# Designing a minibinder for the abasic site processing protein

The target is the abasic site processing protein from Pseudomonadota.

Target sequence: MCGRYTSTKPVEVYAELFKASAGNLFVEPRYNIAPTYDVLACRAMPAGRELTLLHWGLIPAWAEDKKIGYRTINARAETVAVKPAYRTAFRHRRCLIAADGFYEWRPGKPRKQPYYIRLKEGKPFAFAGLWERWEPEGVEPVDSCTIIVTTANGLVSQIHERMPVILSPKDYDLWLDPDMHEPEKVTPLLKPYPENEMEAYPVSLGVNSPMNEGEKLIKRL

Starting binder sequence: MSELEKEGRELFKEAGLSEEVFQKRWKEMIEIFFGDDDDIDEDDSYDLIYTFLSIYVYNYKKRRRNR

Here is the predicted structure of the unmutated complex.
């Protein structure tokens, strides 16, 4: 499960990276983003690309209640185009989820060891995401997202068997294209990021509790 | 499963939450993750359940601080 990550750069950095409008949006640096949080994402809207907050845990438009969002933290790249929870969003509602690193837990004794994984030099990046608007009659609408995951590259596989899909900036225009509805045109983007551009290191157990926050969580052990 | 339930129960107990509150939340998690559908393709149900039990405890503690 890719279920913890960081987004520590100012909103303006992500706005520039994604070529998106931030408006007056402010988000503090976050070092321990967990499922159900509102997360910074970029989506294509009629007026252009916008940065916004989306609930992490995708709620399909057809869902009877929000609880399905507990199961939709990640969408598997291998089946995302066909699973009922994701297939319409994969065609029509792709997004970029703002990040600059993520955690995975290496199995081991006496307990799992968390590792922080990022691009070299701590560069900001985007996860490949999907978004959805859930608005049943008489209920407050919810905009939500999921992170697409794929097989781990050679670096991440030493820690965990899956990794989030990280997109290169050269692919943002295709991924966000509101008129691109053909799954076969975007599926090739759902590949592991090159391991030689990434680094990983062990961090303290402090990240295990969602109550903990701060720069200390990404300090190298 | 029984190790996950044991760990979740301990987490709630340490936060001062009753066994009744834990059992209600536990049953809800089981229904959500082990309900009968294949609309979703997830492999990490146990890790997700523990994560959500932890978030419940975190939110409970946060509300008590804010009284």
């Amino acid at each position: 499960m890719c279920g913890r990550y960081t987004s520590t750069k100012p909103v303006e950095v992500y706005a520039e990276l994604f070529k998106a409008s931030a408006g007056n949006l402010f988000v503090e640096p976050r070092y321990n983003i967990a499922p159900t949080y509102d997360v910074l994402a970029c989506r294509a809207m009629p007026a252009g690309r916008e940065l916004t907050l989306l609930h992490w845990g995708l709620i399909p438009a057809w869902a009877e209640d929000k609880k399905i969002g507990y199961r939709t933290i990640n969408a598997r790249a291998e089946t995302v185009a066909v699973k009922p929870a994701y297939r319409t969003a994969f065609r029509h509602r792709r997004c970029l989820i703002a990040a600059d690193g993520f955690y995975e837990w290496r199995p081991g004794k006496p307990r799992k060891q968390p590792y922080y994984i990022r691009l070299k030099e701590g560069k900001p990046f985007a996860f490949a995401g999907l978004w959805e608007r859930w608005e049943p009659e008489g209920v407050e609408p919810v905009d939500s997202c999921t992170i697409i995951v794929t097989t781990a590259n050679g670096l991440v596989s030493q820690i965990h068997e899956r990794m989030p899909v990280i997109l290169s900036p050269k692919d943002y225009d295709l991924w966000l294209d509101p008129d691109m509805h053909e799954p076969e045109k975007v599926t090739p983007l759902l590949k592991p990021y090159p391991e030689n551009e990434m680094e990983a290191y062990p961090v303290s157990l402090g990240v295990n509790s969602p109550m903990n926050e701060g720069e200390k969580l990404i300090k190298r052990l | 499963m029984s190790e996950l339930e044991k760990e979740g129960r301990e987490l709630f107990k340490e936060a001062g939450l009753s066994e009744e509150v834990f059992q209600k939340r536990w049953k809800e998690m089981i229904e959500i993750f082990f309900g009968d559908d294949d609309d979703i393709d997830e492999d990490d149900s146990y890790d997700l359940i523990y994560t959500f039990l932890s978030i419940y405890v975190y939110n409970y503690k946060k509300r008590r601080r804010n009284r």

None of these binders has been made or assayed; all structures and binding effects are predictions.

## Contacts around target M1, P210 and Y70

Q: In step 1, the parent (the best design to date) is the starting binder. Its D44, in helix 3, lies against target M1 and hydrogen bonds to that residue's backbone. What does the substitution D44M do?

A: It is predicted to weaken binding, so the parent stays. Methionine still touches target M1, but the hydrogen bond is gone and the binder shifts. Binder T51 gains a hydrogen bond to target R4, while contacts with target W62, Y70 and R71 are lost. A small polar side chain may suit this spot better than a longer nonpolar one.

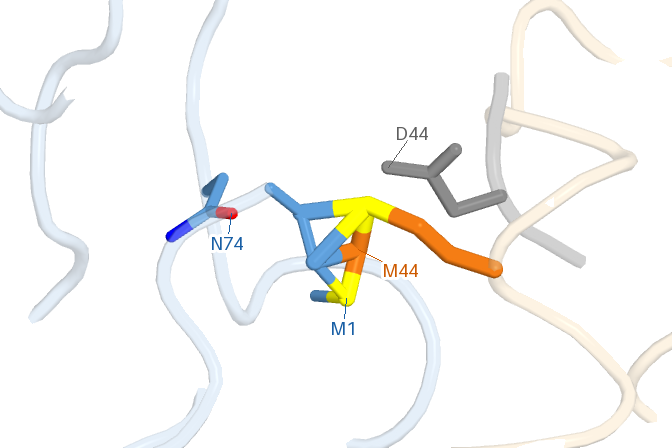
D44M beside target M1 and N74, with the old side chain in gray, the new one in orange and target residues in blue. Throughout, dashed lines are the polar contacts of just the one model drawn; only those that persist from model to model count as bonds in the text.

Q: Binder S54, further along helix 3, rests against target P210. How does S54F fare in step 2?

A: The substitution is computed to be unfavorable and is dropped. The ring reaches target S209 as well as P210, but binder loop residues D38 and D39 lose contacts with target K83, W62 and P84. The added bulk may disturb how the rest of the binder sits.

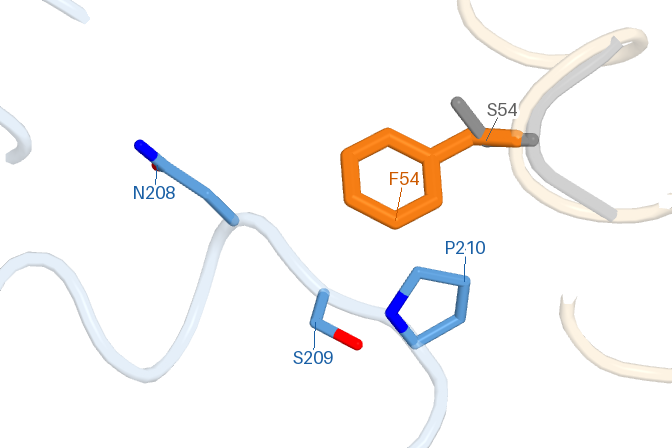
S54F with target N208, S209 and P210.

Q: Binder I32, in helix 2, nestles against target K67, Y70 and R71. What happens with I32Q in step 3?

A: Binding is predicted to weaken greatly, and isoleucine stays. The binder can no longer be placed reliably on the target, so there are no new contacts to interpret. The tyrosine ring and the carbon stems of lysine and arginine probably form a greasy patch that a polar amide covers poorly.

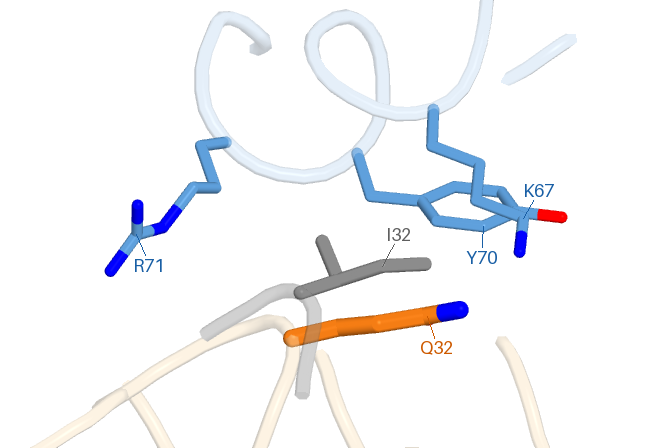
I32Q with target K67, Y70 and R71.

## Helix 3 near target K112 and P210

Q: Binder D47 forms a salt bridge with target K112. What does step 4, D47W, do?

A: It is predicted to strengthen binding, and this design becomes the parent. Tryptophan gives up the salt bridge and lies against target W105 and N208. The binder shifts: its I32 backbone hydrogen bonds to target R71 and its D39 pairs with target K83, although several loop contacts disappear and binder D41 approaches the like-charged target E161. Burying a broad aromatic surface plausibly repays more than an ion pair that must compete with water.

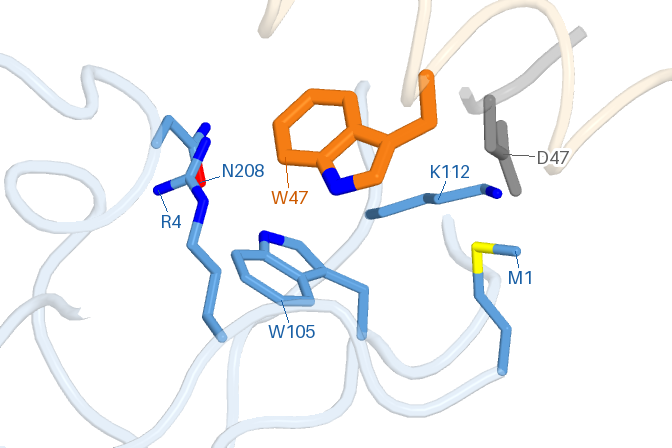
D47W with target M1, R4, W105, K112 and N208.

Q: In the parent, binder I55 leans on target P210. What is the effect of I55R in step 5?

A: This is computed to be strongly unfavorable and is not kept. Arginine hydrogen bonds to target T36 and touches Y37, but leaves P210, which binder T51 now contacts. The new hydrogen bond probably cannot make up for putting a charge where a compact hydrophobic side chain sat.

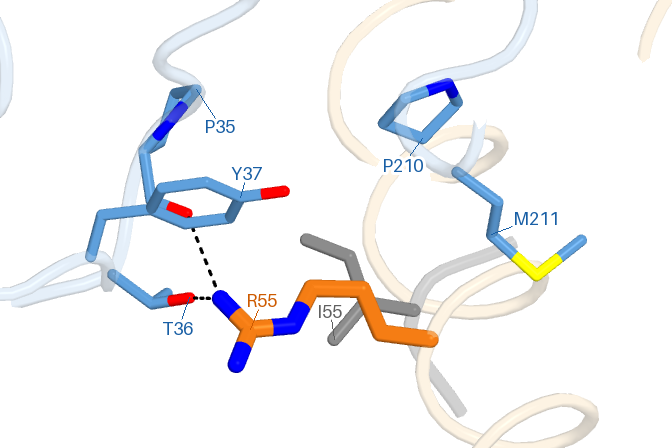
I55R with target P35, T36, Y37, P210 and M211.

## The target's Y70–R71 patch, M1 and M211

Q: Step 6 is E7W/F33Y. Binder E7, in helix 1, has no lasting contact with the target, while binder F33, in helix 2, lies against target Y70 and R71. What does the pair do?

A: Predicted binding is essentially unchanged, and the parent stays. Binder W7 finds no regular partner. Binder Y33 keeps the old contacts and adds a hydrogen bond to the backbone of target Y70, and binder T51 meets target P210. The hydroxyl may only recover the cost of leaving water, though the two substitutions cannot be judged separately.

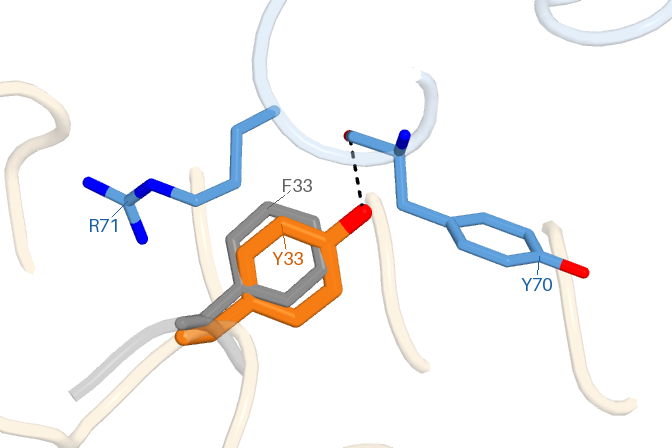
F33Y with target Y70 and R71.

Q: Step 7 is F33H/L48S. Binder F33 covers target Y70 and R71, and binder L48, in helix 3, touches target M1 and I73. What is the result?

A: The pair is predicted to weaken binding severely and is discarded. No trustworthy bound arrangement emerges. Both substitutions make a hydrophobic contact more polar, which is a likely cause, but either or both could be responsible.

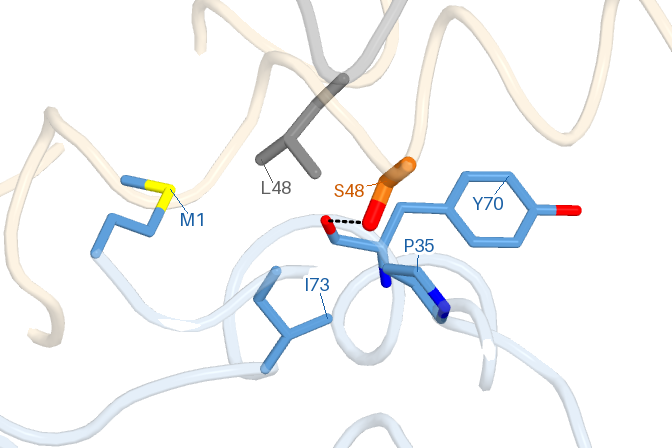
L48S with target M1, P35, Y70 and I73.

Q: In this parent, binder D44 touches target M1 without the earlier hydrogen bond. How does D44W fare in step 8?

A: The computed effect is unfavorable, so aspartate stays. Tryptophan still touches target M1, and binder E28 settles against target K67. These contacts do not explain the decline. Together with D44M, it suggests that the position prefers a small or acidic side chain to a larger nonpolar one.

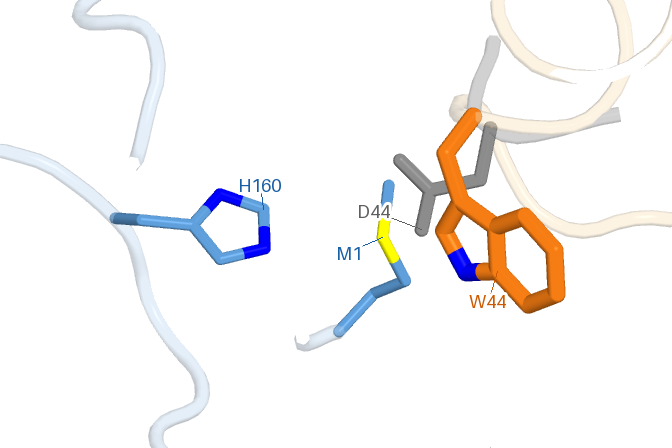
D44W with target M1 and H160.

Q: Binder Y58, late in helix 3, sits against target M211. What does Y58F do in step 9?

A: It is computed to be neutral and is not adopted. Phenylalanine makes the same contact with target M211, so the hydroxyl appears to contribute little.

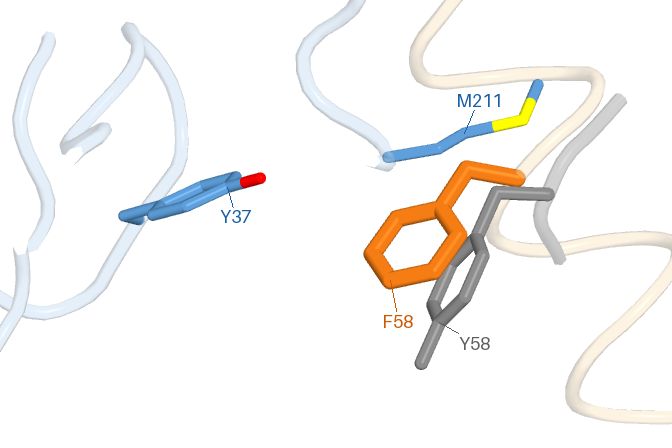
Y58F with target Y37 and M211.

Q: Step 10 is F33M, again at the binder ring that covers target Y70 and R71. What follows?

A: Binding is predicted to strengthen, and the new parent carries D47W/F33M. Methionine keeps both contacts. Elsewhere, binder D37 forms a salt bridge with target K83, binder D39 touches target R76, and binder T51 touches target P210. A flexible hydrophobic chain may fit this patch more closely than a rigid ring and let the neighboring loop settle.

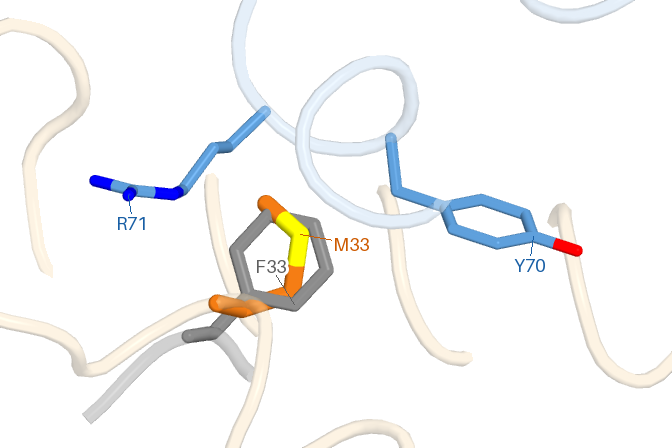
F33M with target Y70 and R71.

## Helix 3 from target W105 to M211

Q: Binder W47 lies against target W105 and N208. What happens when step 11, W47D, restores the starting residue?

A: The reversal is predicted to weaken binding, so tryptophan remains. Aspartate regains its salt bridge with target K112 but abandons W105 and N208, and binder D37 loses its pairing with target K83. This supports the inference that covering surface matters more here than pairing charges.

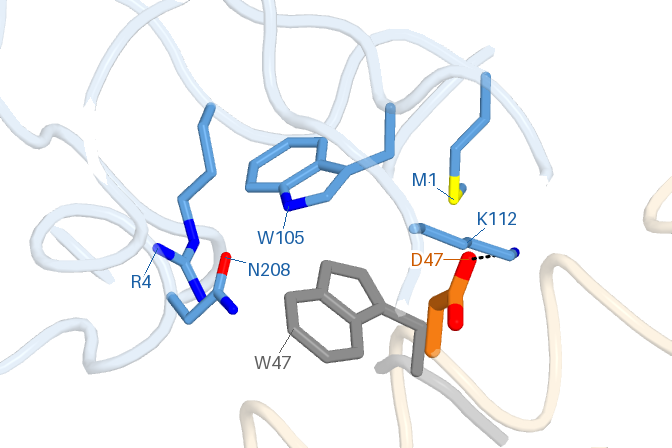
W47D with target M1, R4, W105, K112 and N208.

Q: Step 12 is Y46L/Y58M, both in helix 3. Binder Y46 has no regular target partner, and binder Y58 touches target M211. How does the pair fare?

A: Computed binding stays about level, and neither substitution is retained. Binder L46 also lacks a partner. Binder M58 reaches target Y37 as well as M211, and binder V57 joins it against M211. Meanwhile, the binder's loop loses salt bridges with target R71 and K83 and a contact with R76, so gains and losses may cancel.

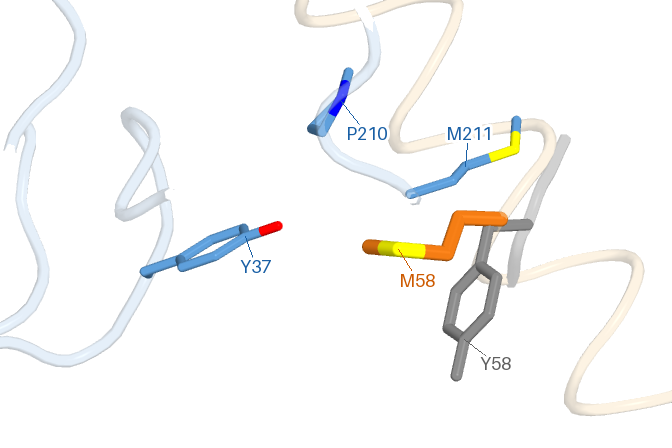
Y58M with target Y37, P210 and M211.

Q: Step 13 is F52Y/Y58M. Binder F52, in the middle of helix 3, contacts target P35, T36 and Y70, while binder Y58 contacts target M211. What does this combination do?

A: It is computed to be favorable, and both substitutions enter the parent. Binder Y52 keeps the ring contacts and adds a hydrogen bond to the backbone of target Y70. Binder M58 again spans target Y37 and M211, and binder L11 and V57 also meet M211. Some contacts with target R71, R76 and P210 are lost.

Because Y58M brought no gain alongside Y46L, the new hydroxyl is a plausible contributor. F52Y is never tried alone, however, so the credit belongs to the pair.

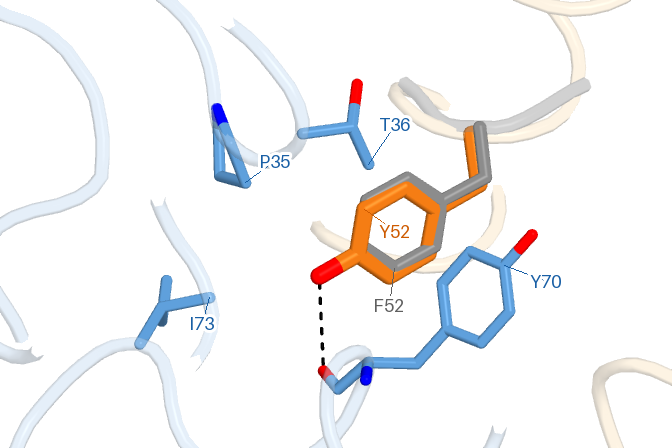
F52Y with target P35, T36, Y70 and I73.

Q: Binder W47 now touches target M1 as well as W105 and N208. What does W47D do in this setting, in step 14?

A: Predicted binding weakens, and the parent keeps tryptophan. The salt bridge with target K112 returns, and the backbone of binder G35 hydrogen bonds to target R71. However, binder E7, L11 and I32 lose interactions with target R111, M211 and R71, respectively. The large ring may help seat the whole binder as well as making its own contacts.

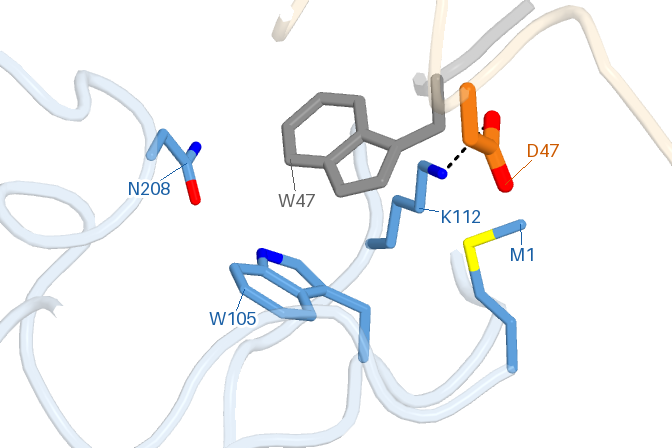
W47D with target M1, W105, K112 and N208.

## Around target P210, M211, Y70 and R71

Q: Binder S54 still rests against target P210. What is the effect of S54G in step 15?

A: It makes little difference to predicted binding, and serine stays. Glycine only grazes target P210 and M211. Binder T51 picks up contact with P210, while binder M33 and D37 lose backbone hydrogen bonds to target R71. Set beside S54F, this suggests that the position tolerates shrinking better than growing.

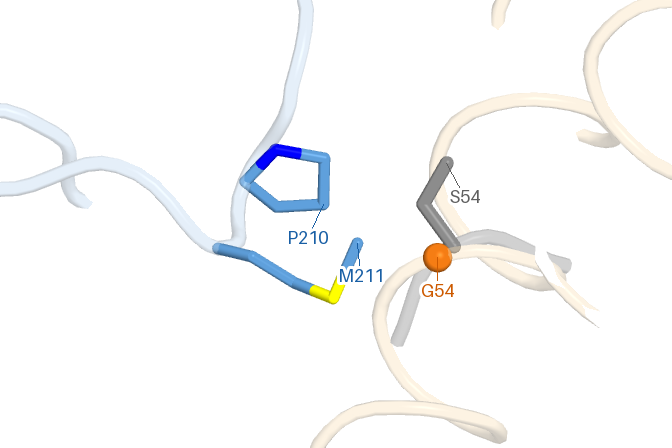
S54G with target P210 and M211.

Q: Binder M29, in helix 2, lies against target Y70. How does M29Y fare in step 16?

A: The computed effect is roughly neutral, so the parent is unchanged. Tyrosine keeps the contact, and binder D39 touches target R76, but hydrogen bonds from binder R25 to target Y70 and from the binder M33 backbone to target R71 are lost. Either side chain seems able to cover this part of Y70.

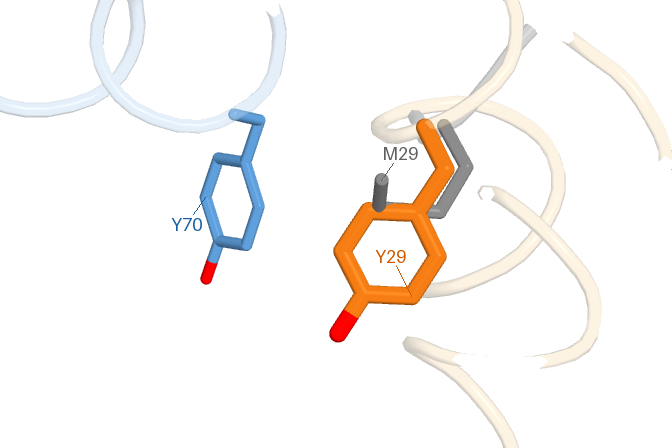
M29Y with target Y70.

Q: Step 17 is E10Q/K61L. Binder E10, in helix 1, has no lasting target contact, and binder K61, in helix 3, just brushes target M211. What happens?

A: Predicted binding holds steady, and the pair is left out. Neither new residue engages the target consistently, and binder L11 loses contact with target M211. Both positions are probably too peripheral to matter much.

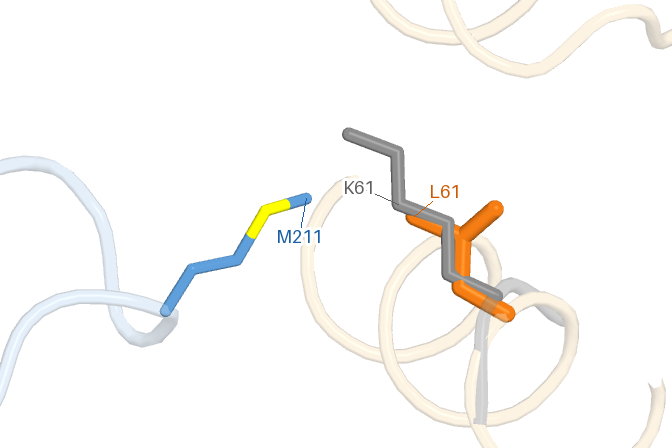
K61L with target M211.

Q: Binder D36, in the loop between helices 2 and 3, has no regular target partner. What does D36E do in step 18?

A: It is computed to be neutral and is not carried forward. The longer acid only skims target R71 and forms no salt bridge, which probably leaves it mostly in water.

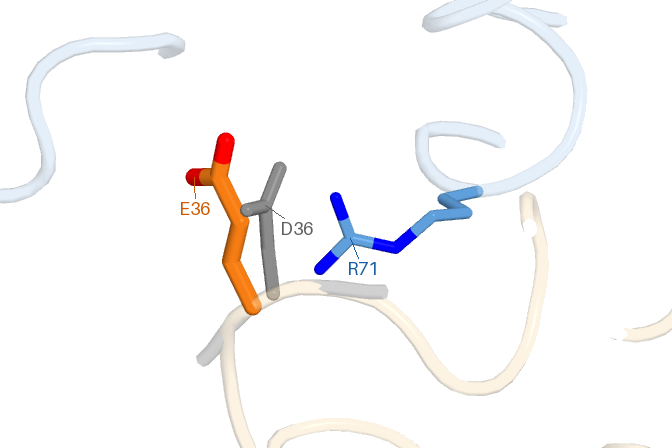
D36E with target R71.

## What this target wants from a binder

The best design overall comes from step 13 and carries F33M/D47W/F52Y/Y58M. It is predicted to bind much more strongly than the starting binder, and its interface is modelled with confidence.

Final binder sequence: MSELEKEGRELFKEAGLSEEVFQKRWKEMIEIMFGDDDDIDEDDSYWLIYTYLSIYVMNYKKRRRNR

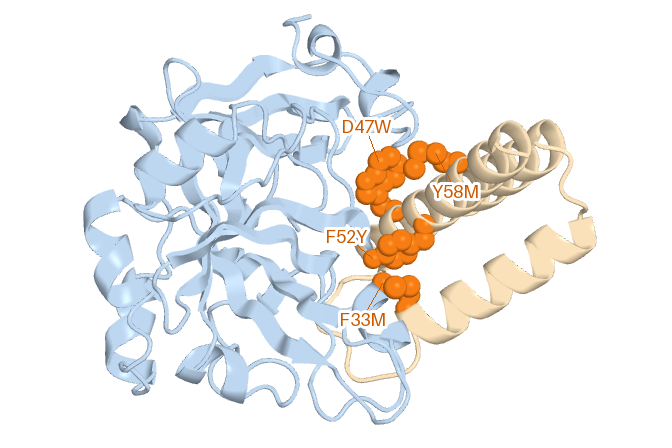
The whole final complex, with the target in pale blue, the binder in pale orange and the side chains that differ from the start as orange spheres.

The predictions favor hydrophobic cover for the target's K67–Y70–R71 patch. On binder helix 2, that means isoleucine at 32 and flexible methionine at 33, with methionine or tyrosine at 29.

On binder helix 3, the most consistent preference is tryptophan over aspartate at 47, against target M1, W105 and N208. Isoleucine at 55 suits target Y37 and P210. Tyrosine at 52, hydrogen bonded to the target Y70 backbone, is favored together with methionine at 58, against target Y37 and M211. Leucine at 48, against target M1 and I73, seems worth keeping, although it is only changed as part of a pair.

The predictions disfavor glutamine at binder position 32, arginine at 55, the polar combination F33H/L48S, and large nonpolar side chains at 44 or 54, where aspartate and a small residue, respectively, do better. The substitutions tried at peripheral binder positions 7, 10, 36, 46 and 61 bring no evident gain. Overall, well-fitted hydrophobic contact is favored, and an extra hydrogen bond or salt bridge is no guarantee of stronger predicted binding.